Substitutions in a minibinder against allophanate hydrolase subunit 1

The target is allophanate hydrolase subunit 1 from Psychromonas: MIKAVNENSFLITLSDRIDLSLTSRIAHLVKQIDATFPKGSLLDVTPSYTTALVQINLLTITPLVAETLLLTLCDEMNQSADTLSEVTGKLIELPVYYDQSVGWDLQKVASDKCLSIEQVIALHSDKPYQVCAVGFAPGFAFLAALDAKICQPRHTSPRAFVPAGSVAIADTQTAVYPSDSPGGWHIIGNCPLTLFDTTQVPISPFQIGDRVKFNPITRQQFIALGGKVTDE

The starting binder is: PSRAEELRQIDRDFMKRSYEIFQSFTDRSEELLEEGEPEDPEVKKKFHQVKINYQREQQDAYDDFMEKIREVLAR

All structures and binding effects described here are computed predictions that only experiments could confirm.

Does L7W+M66L make the starting binder, our first incumbent, stick better to the target?

Prediction: No, it makes binding worse. On helix 1, W7 reaches target V87, whereas L7 has no steady partner. On helix 2, L66 only grazes target T88, against which M66 rests. The new contact may not repay the loosened one, though the two effects cannot be separated.

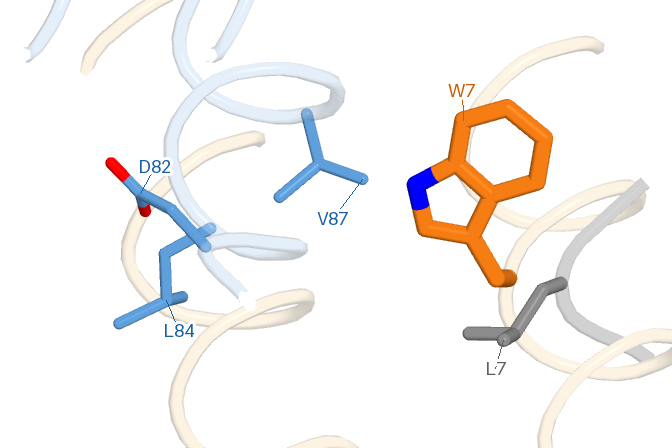
L7W near target D82, L84 and V87, with the old side chain gray, the new one orange and target residues blue. Only one of the repeated predictions is pictured each time, with dashes for its possible hydrogen bonds; the text goes by what most predictions agree on, which may be fewer bonds.

Relative to the incumbent, would F14Y be expected to raise or lower binding?

Prediction: Raise it, most likely by a large margin. The helix 1 ring still lies against target L91 and now also hydrogen bonds to its backbone. Tyrosine's hydroxyl probably explains the gain, adding a polar anchor while preserving the packing. Although binder Y62 loses contact with target G89, this mutant becomes the incumbent.

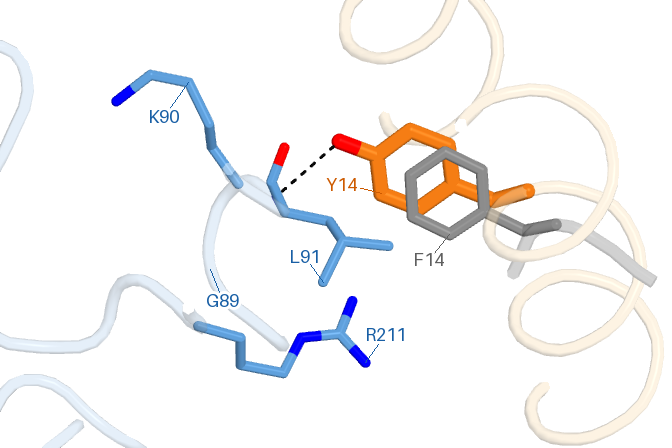
F14Y with target G89, K90, L91 and R211.

Does Y14E+F47M reduce binding to the target?

Prediction: Yes, it reduces it sharply. E14 keeps neither the packing nor the hydrogen bond with target L91, while position 47 on helix 2 shifts from target L225 to A224. Losing the tyrosine is the likelier cause, since glutamate offers leucine little nonpolar surface, but F47M may contribute.

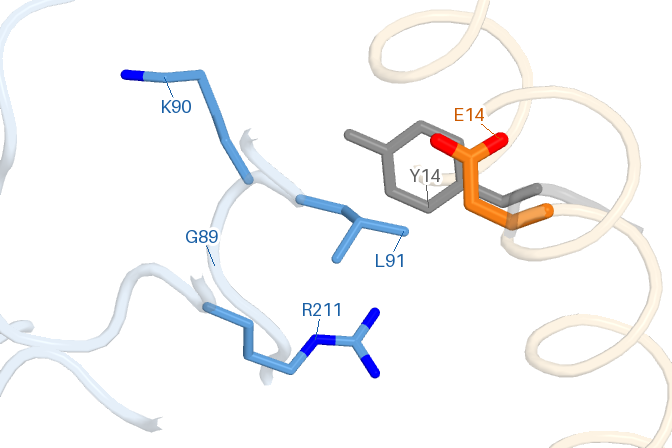
Y14E with target G89, K90, L91 and R211.

Does F25L+E30D strengthen or weaken the complex?

Prediction: It does neither. On helix 1, the smaller L25 keeps target L225 but lets go of L193, and D30 hydrogen bonds to target Q221 where E30 simply leans on it. Gains and losses may roughly cancel, and the incumbent stays.

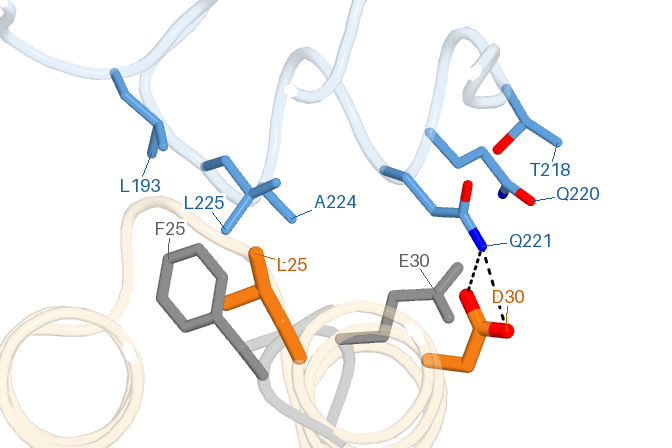
F25L+E30D with target L193, Q221, L225 and their neighbours.

Would Y19D+F65K help the binder hold the target more tightly?

Prediction: Yes, it improves binding. On helix 1, D19 trades tyrosine's packing against target N215 for a salt bridge with K213, keeping its backbone hydrogen bond to target E93. On helix 2, K65 trades phenylalanine's contact with target T88 for hydrogen bonds to the backbone of V87 and G89. Binder R8 also gains a salt bridge with target E86.

Together these links seem to outweigh the like charges brought close, D19 by target E93 and K65 by target R211. Both substitutions join the incumbent, and neither can be credited alone.

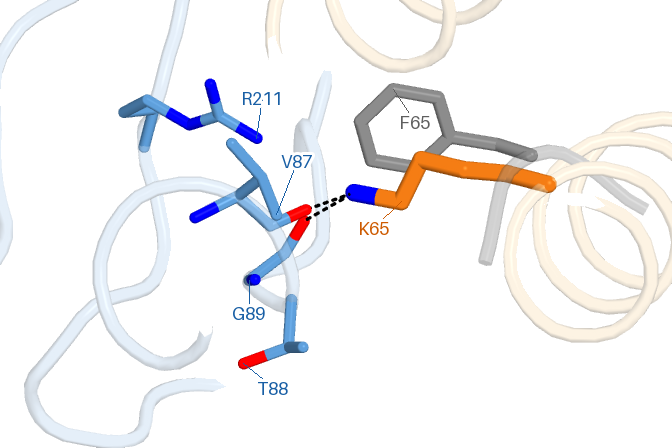
F65K with target V87, T88, G89 and R211.

Should S18K+D19E raise or lower binding relative to the incumbent?

Prediction: Lower it, probably by a lot. Binder S18 hydrogen bonds to target E93, but the longer K18 meets target L91 instead. E19 keeps the negative charge yet loses both the salt bridge to target K213 and the backbone bond to E93. Side-chain length appears to matter here as well as charge.

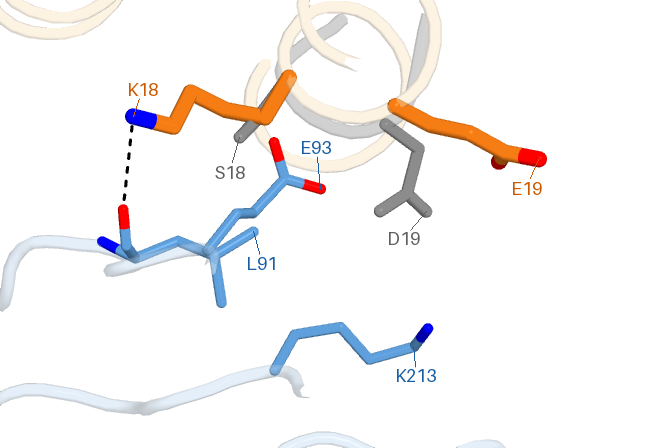
S18K+D19E with target L91, E93 and K213.

Does E30N reduce binding?

Prediction: No, binding holds. In the incumbent, E30 only brushes target Q221, and the amide of N30 forms a hydrogen bond with it. That bond may do little more than replace one to water, and the substitution is not carried forward.

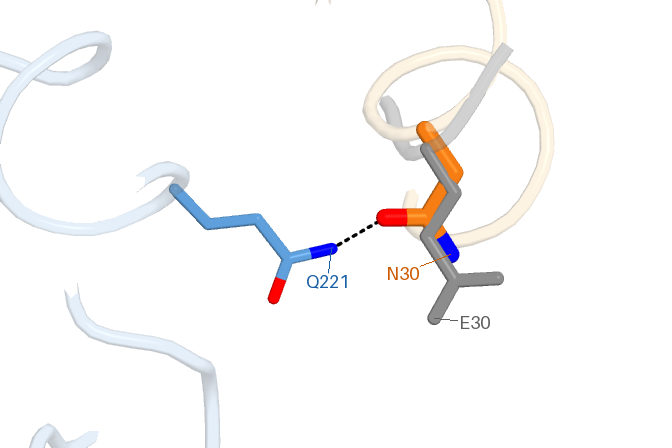
E30N with target Q221.

Is the complex stronger or weaker with D19E+K65T?

Prediction: Much weaker. E19 again gives up the links to target K213 and E93. T65, presumably too short, loses lysine's bonds to the backbone of target V87 and G89, and binder A4 and L7 come away from the target too. Either substitution could account for the drop.

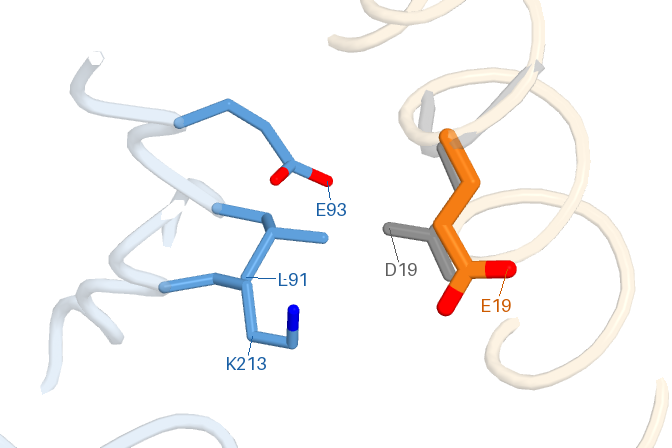
D19E with target L91, E93 and K213.

Does K44Y make the binder stick better?

Prediction: No, it makes binding worse. K44 on helix 2 skims target I223 and A224, and the tyrosine skims only A224, so the ring finds no real seat. These faint contacts do not explain the loss well.

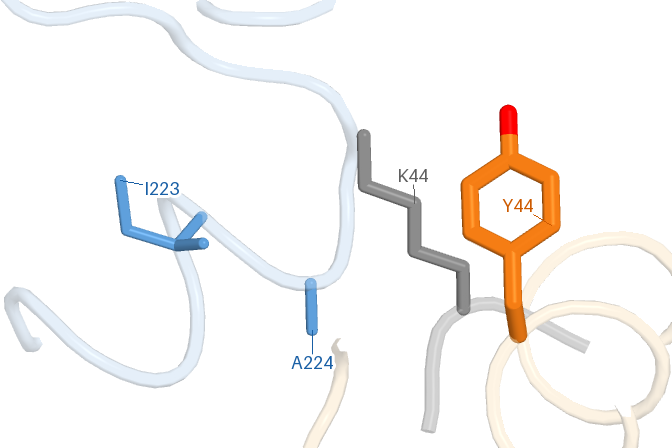
K44Y with target I223 and A224.

Would you expect D11K+L73D to raise or lower binding?

Prediction: Lower it, most likely steeply. D11 on helix 1 touches target V87 and forms a salt bridge with R211, whereas K11 sets a positive charge beside that arginine. On helix 2, D73 loses leucine's nonpolar contact with target L84. Repulsion and lost packing plausibly both contribute, along with the loss of binder R8's salt bridge to target E86.

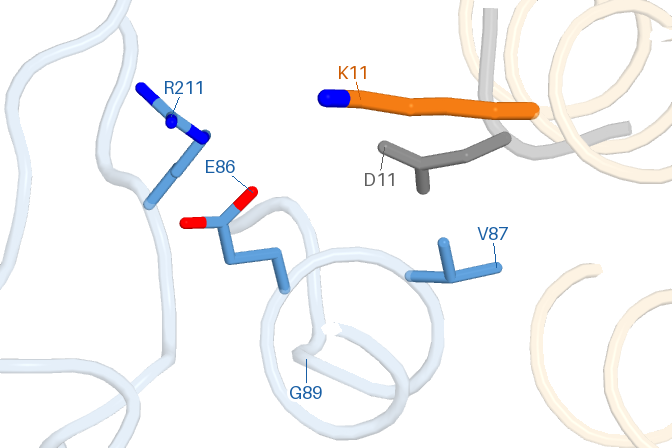
D11K with target E86, V87, G89 and R211.

Is binding reduced by L7V+F22Y?

Prediction: Yes, it is reduced. The shorter V7 keeps target V87 but loses T83. Further along helix 1, Y22 stays against target E93 and N215 but leaves P95, and binder S18 loses its hydrogen bond to E93. The added hydroxyl may disturb a close fit here, although L7V could share the blame.

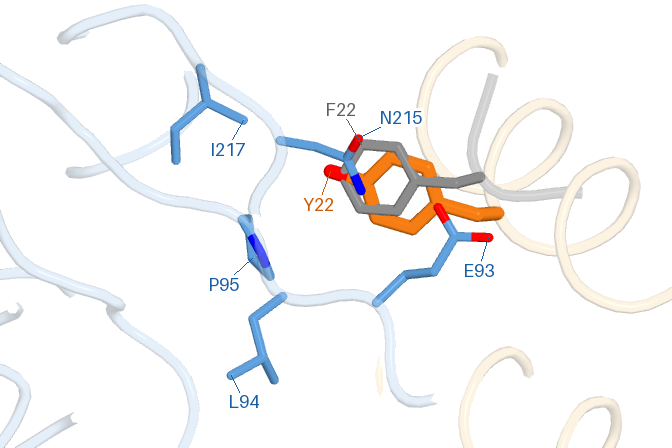
F22Y with target E93, L94, P95, N215 and I217.

Does L33P strengthen or weaken the complex?

Prediction: It weakens it. L33, late in helix 1, nestles against target Q220 and Q221, and proline makes no lasting contact. Lacking a backbone amide hydrogen, proline may also unsettle the helix.

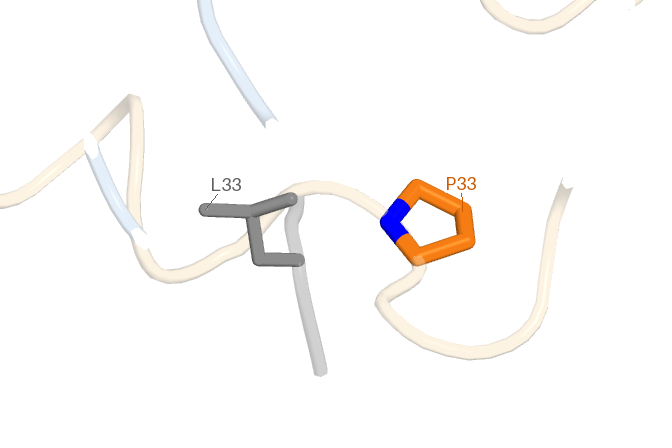
L33P, with the old binder laid onto the new pose and no target residue near enough to draw.

Does S29L+F47A give the binder a better grip?

Prediction: Yes, it improves binding. On helix 1, L29 keeps serine's contact with target Q221 and adds L225. On helix 2, A47 gives up that same L225 while staying against target A224. Binder F25 also gains target P95, and K44 settles against target I223. Removing the ring may make room for the leucine, so the two could be cooperating. Both pass into the incumbent.

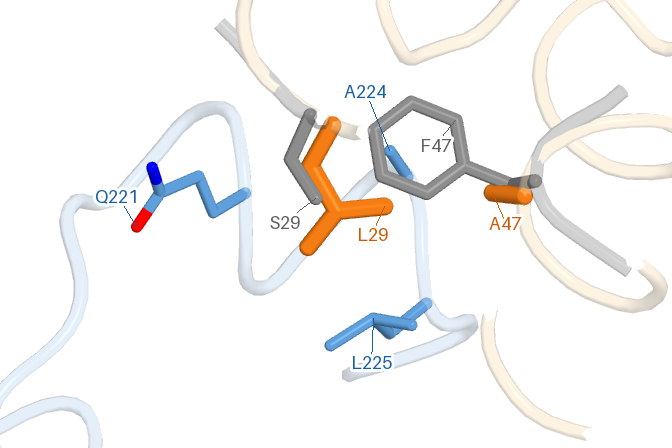
S29L+F47A with target Q221, A224 and L225.

Compared with the incumbent, is L29Y+Y62W likely to raise or lower binding?

Prediction: Lower it, and greatly. On helix 2, W62 spreads over target T88, G89 and K90 but loses tyrosine's hydrogen bond to the T88 backbone. Y29 keeps target L225 while trading Q221 for A224, and binder E30 loses its bond to Q221. The extra bulk appears a poor exchange for those hydrogen bonds.

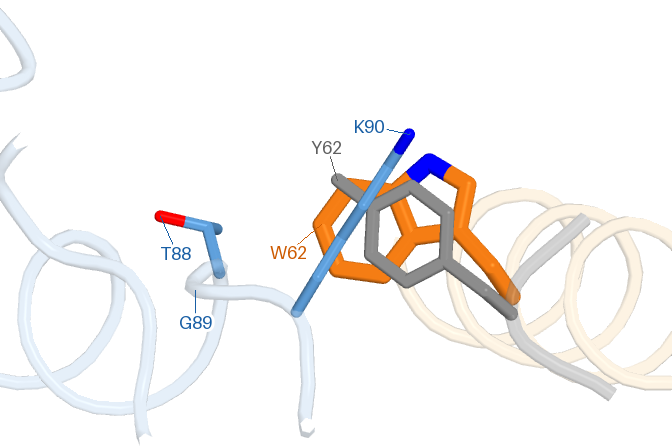
Y62W with target T88, G89 and K90.

Does S18Y reduce binding to the target?

Prediction: Yes, it reduces it severely. Tyrosine covers target L91, I92 and E93 and bonds to the L91 backbone, but serine's hydrogen bond to E93 is gone. Neighbouring binder D19 also loses its links to target E93 and K213. As a lone substitution, this suggests that bulk at position 18 disrupts the surrounding polar network.

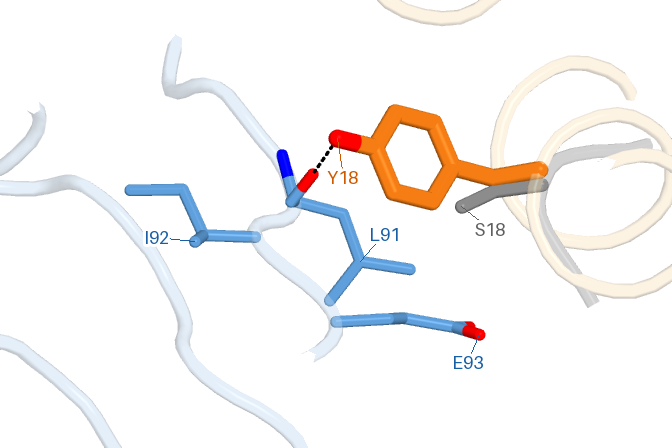
S18Y with target L91, I92 and E93.

Does P38E+A47F leave the complex stronger or weaker?

Prediction: Weaker. P38, in the loop between the binder's helices, sits against target Q220, I223 and A224, while glutamate hardly reaches the latter two. F47 contacts only target A224, as alanine does, and binder E39 and K44 lose their packing. A looser loop, crowding by the ring, or both may be responsible.

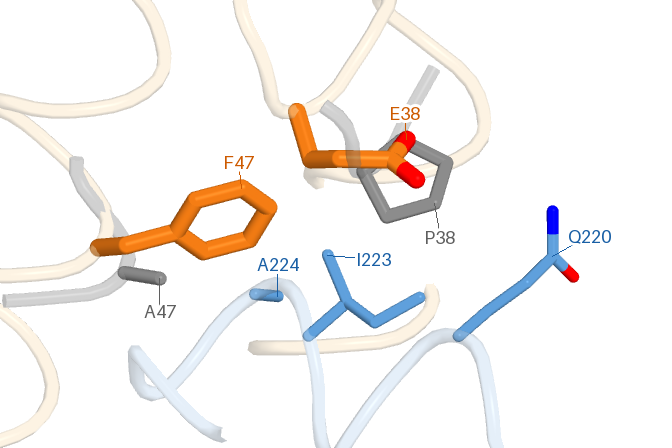
P38E+A47F with target Q220, I223 and A224.

The best design overall carries F14Y+Y19D+S29L+F47A+F65K and is predicted to bind far better than the start, with a confidently modelled interface.

Its sequence is: PSRAEELRQIDRDYMKRSDEIFQSFTDRLEELLEEGEPEDPEVKKKAHQVKINYQREQQDAYDDKMEKIREVLAR

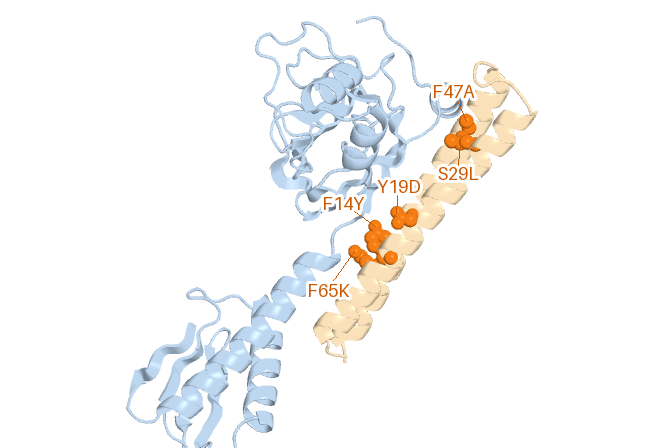
The whole final complex, with the target pale blue, the binder pale orange and side chains that differ from the start as orange spheres.

Along the target stretch from V87 to L91, the predictions favor side chains that hydrogen bond to the backbone. Binder Y14, which also packs against target L91, is the clearest case, while the support for Y62 and K65 comes from paired substitutions. Nearby, they favor a small hydrogen-bonding serine at binder position 18 for target E93, aspartates at 11 and 19 for target R211 and K213, and phenylalanine at 22 against target P95.

Against the target helix bearing Q220 to L225, the predictions favor fitted nonpolar packing from binder L29 combined with a small A47, plus L33 and the loop residue P38. Binder position 30 tolerates the polar alternatives tried. Modelled binding suffers in mutants with bulk at 18, glutamate at 14 or 19, a positive charge at 11, proline at 33 or tyrosine at 44. Above all, the predictions argue against enlarging a side chain at the cost of established hydrogen bonds and salt bridges.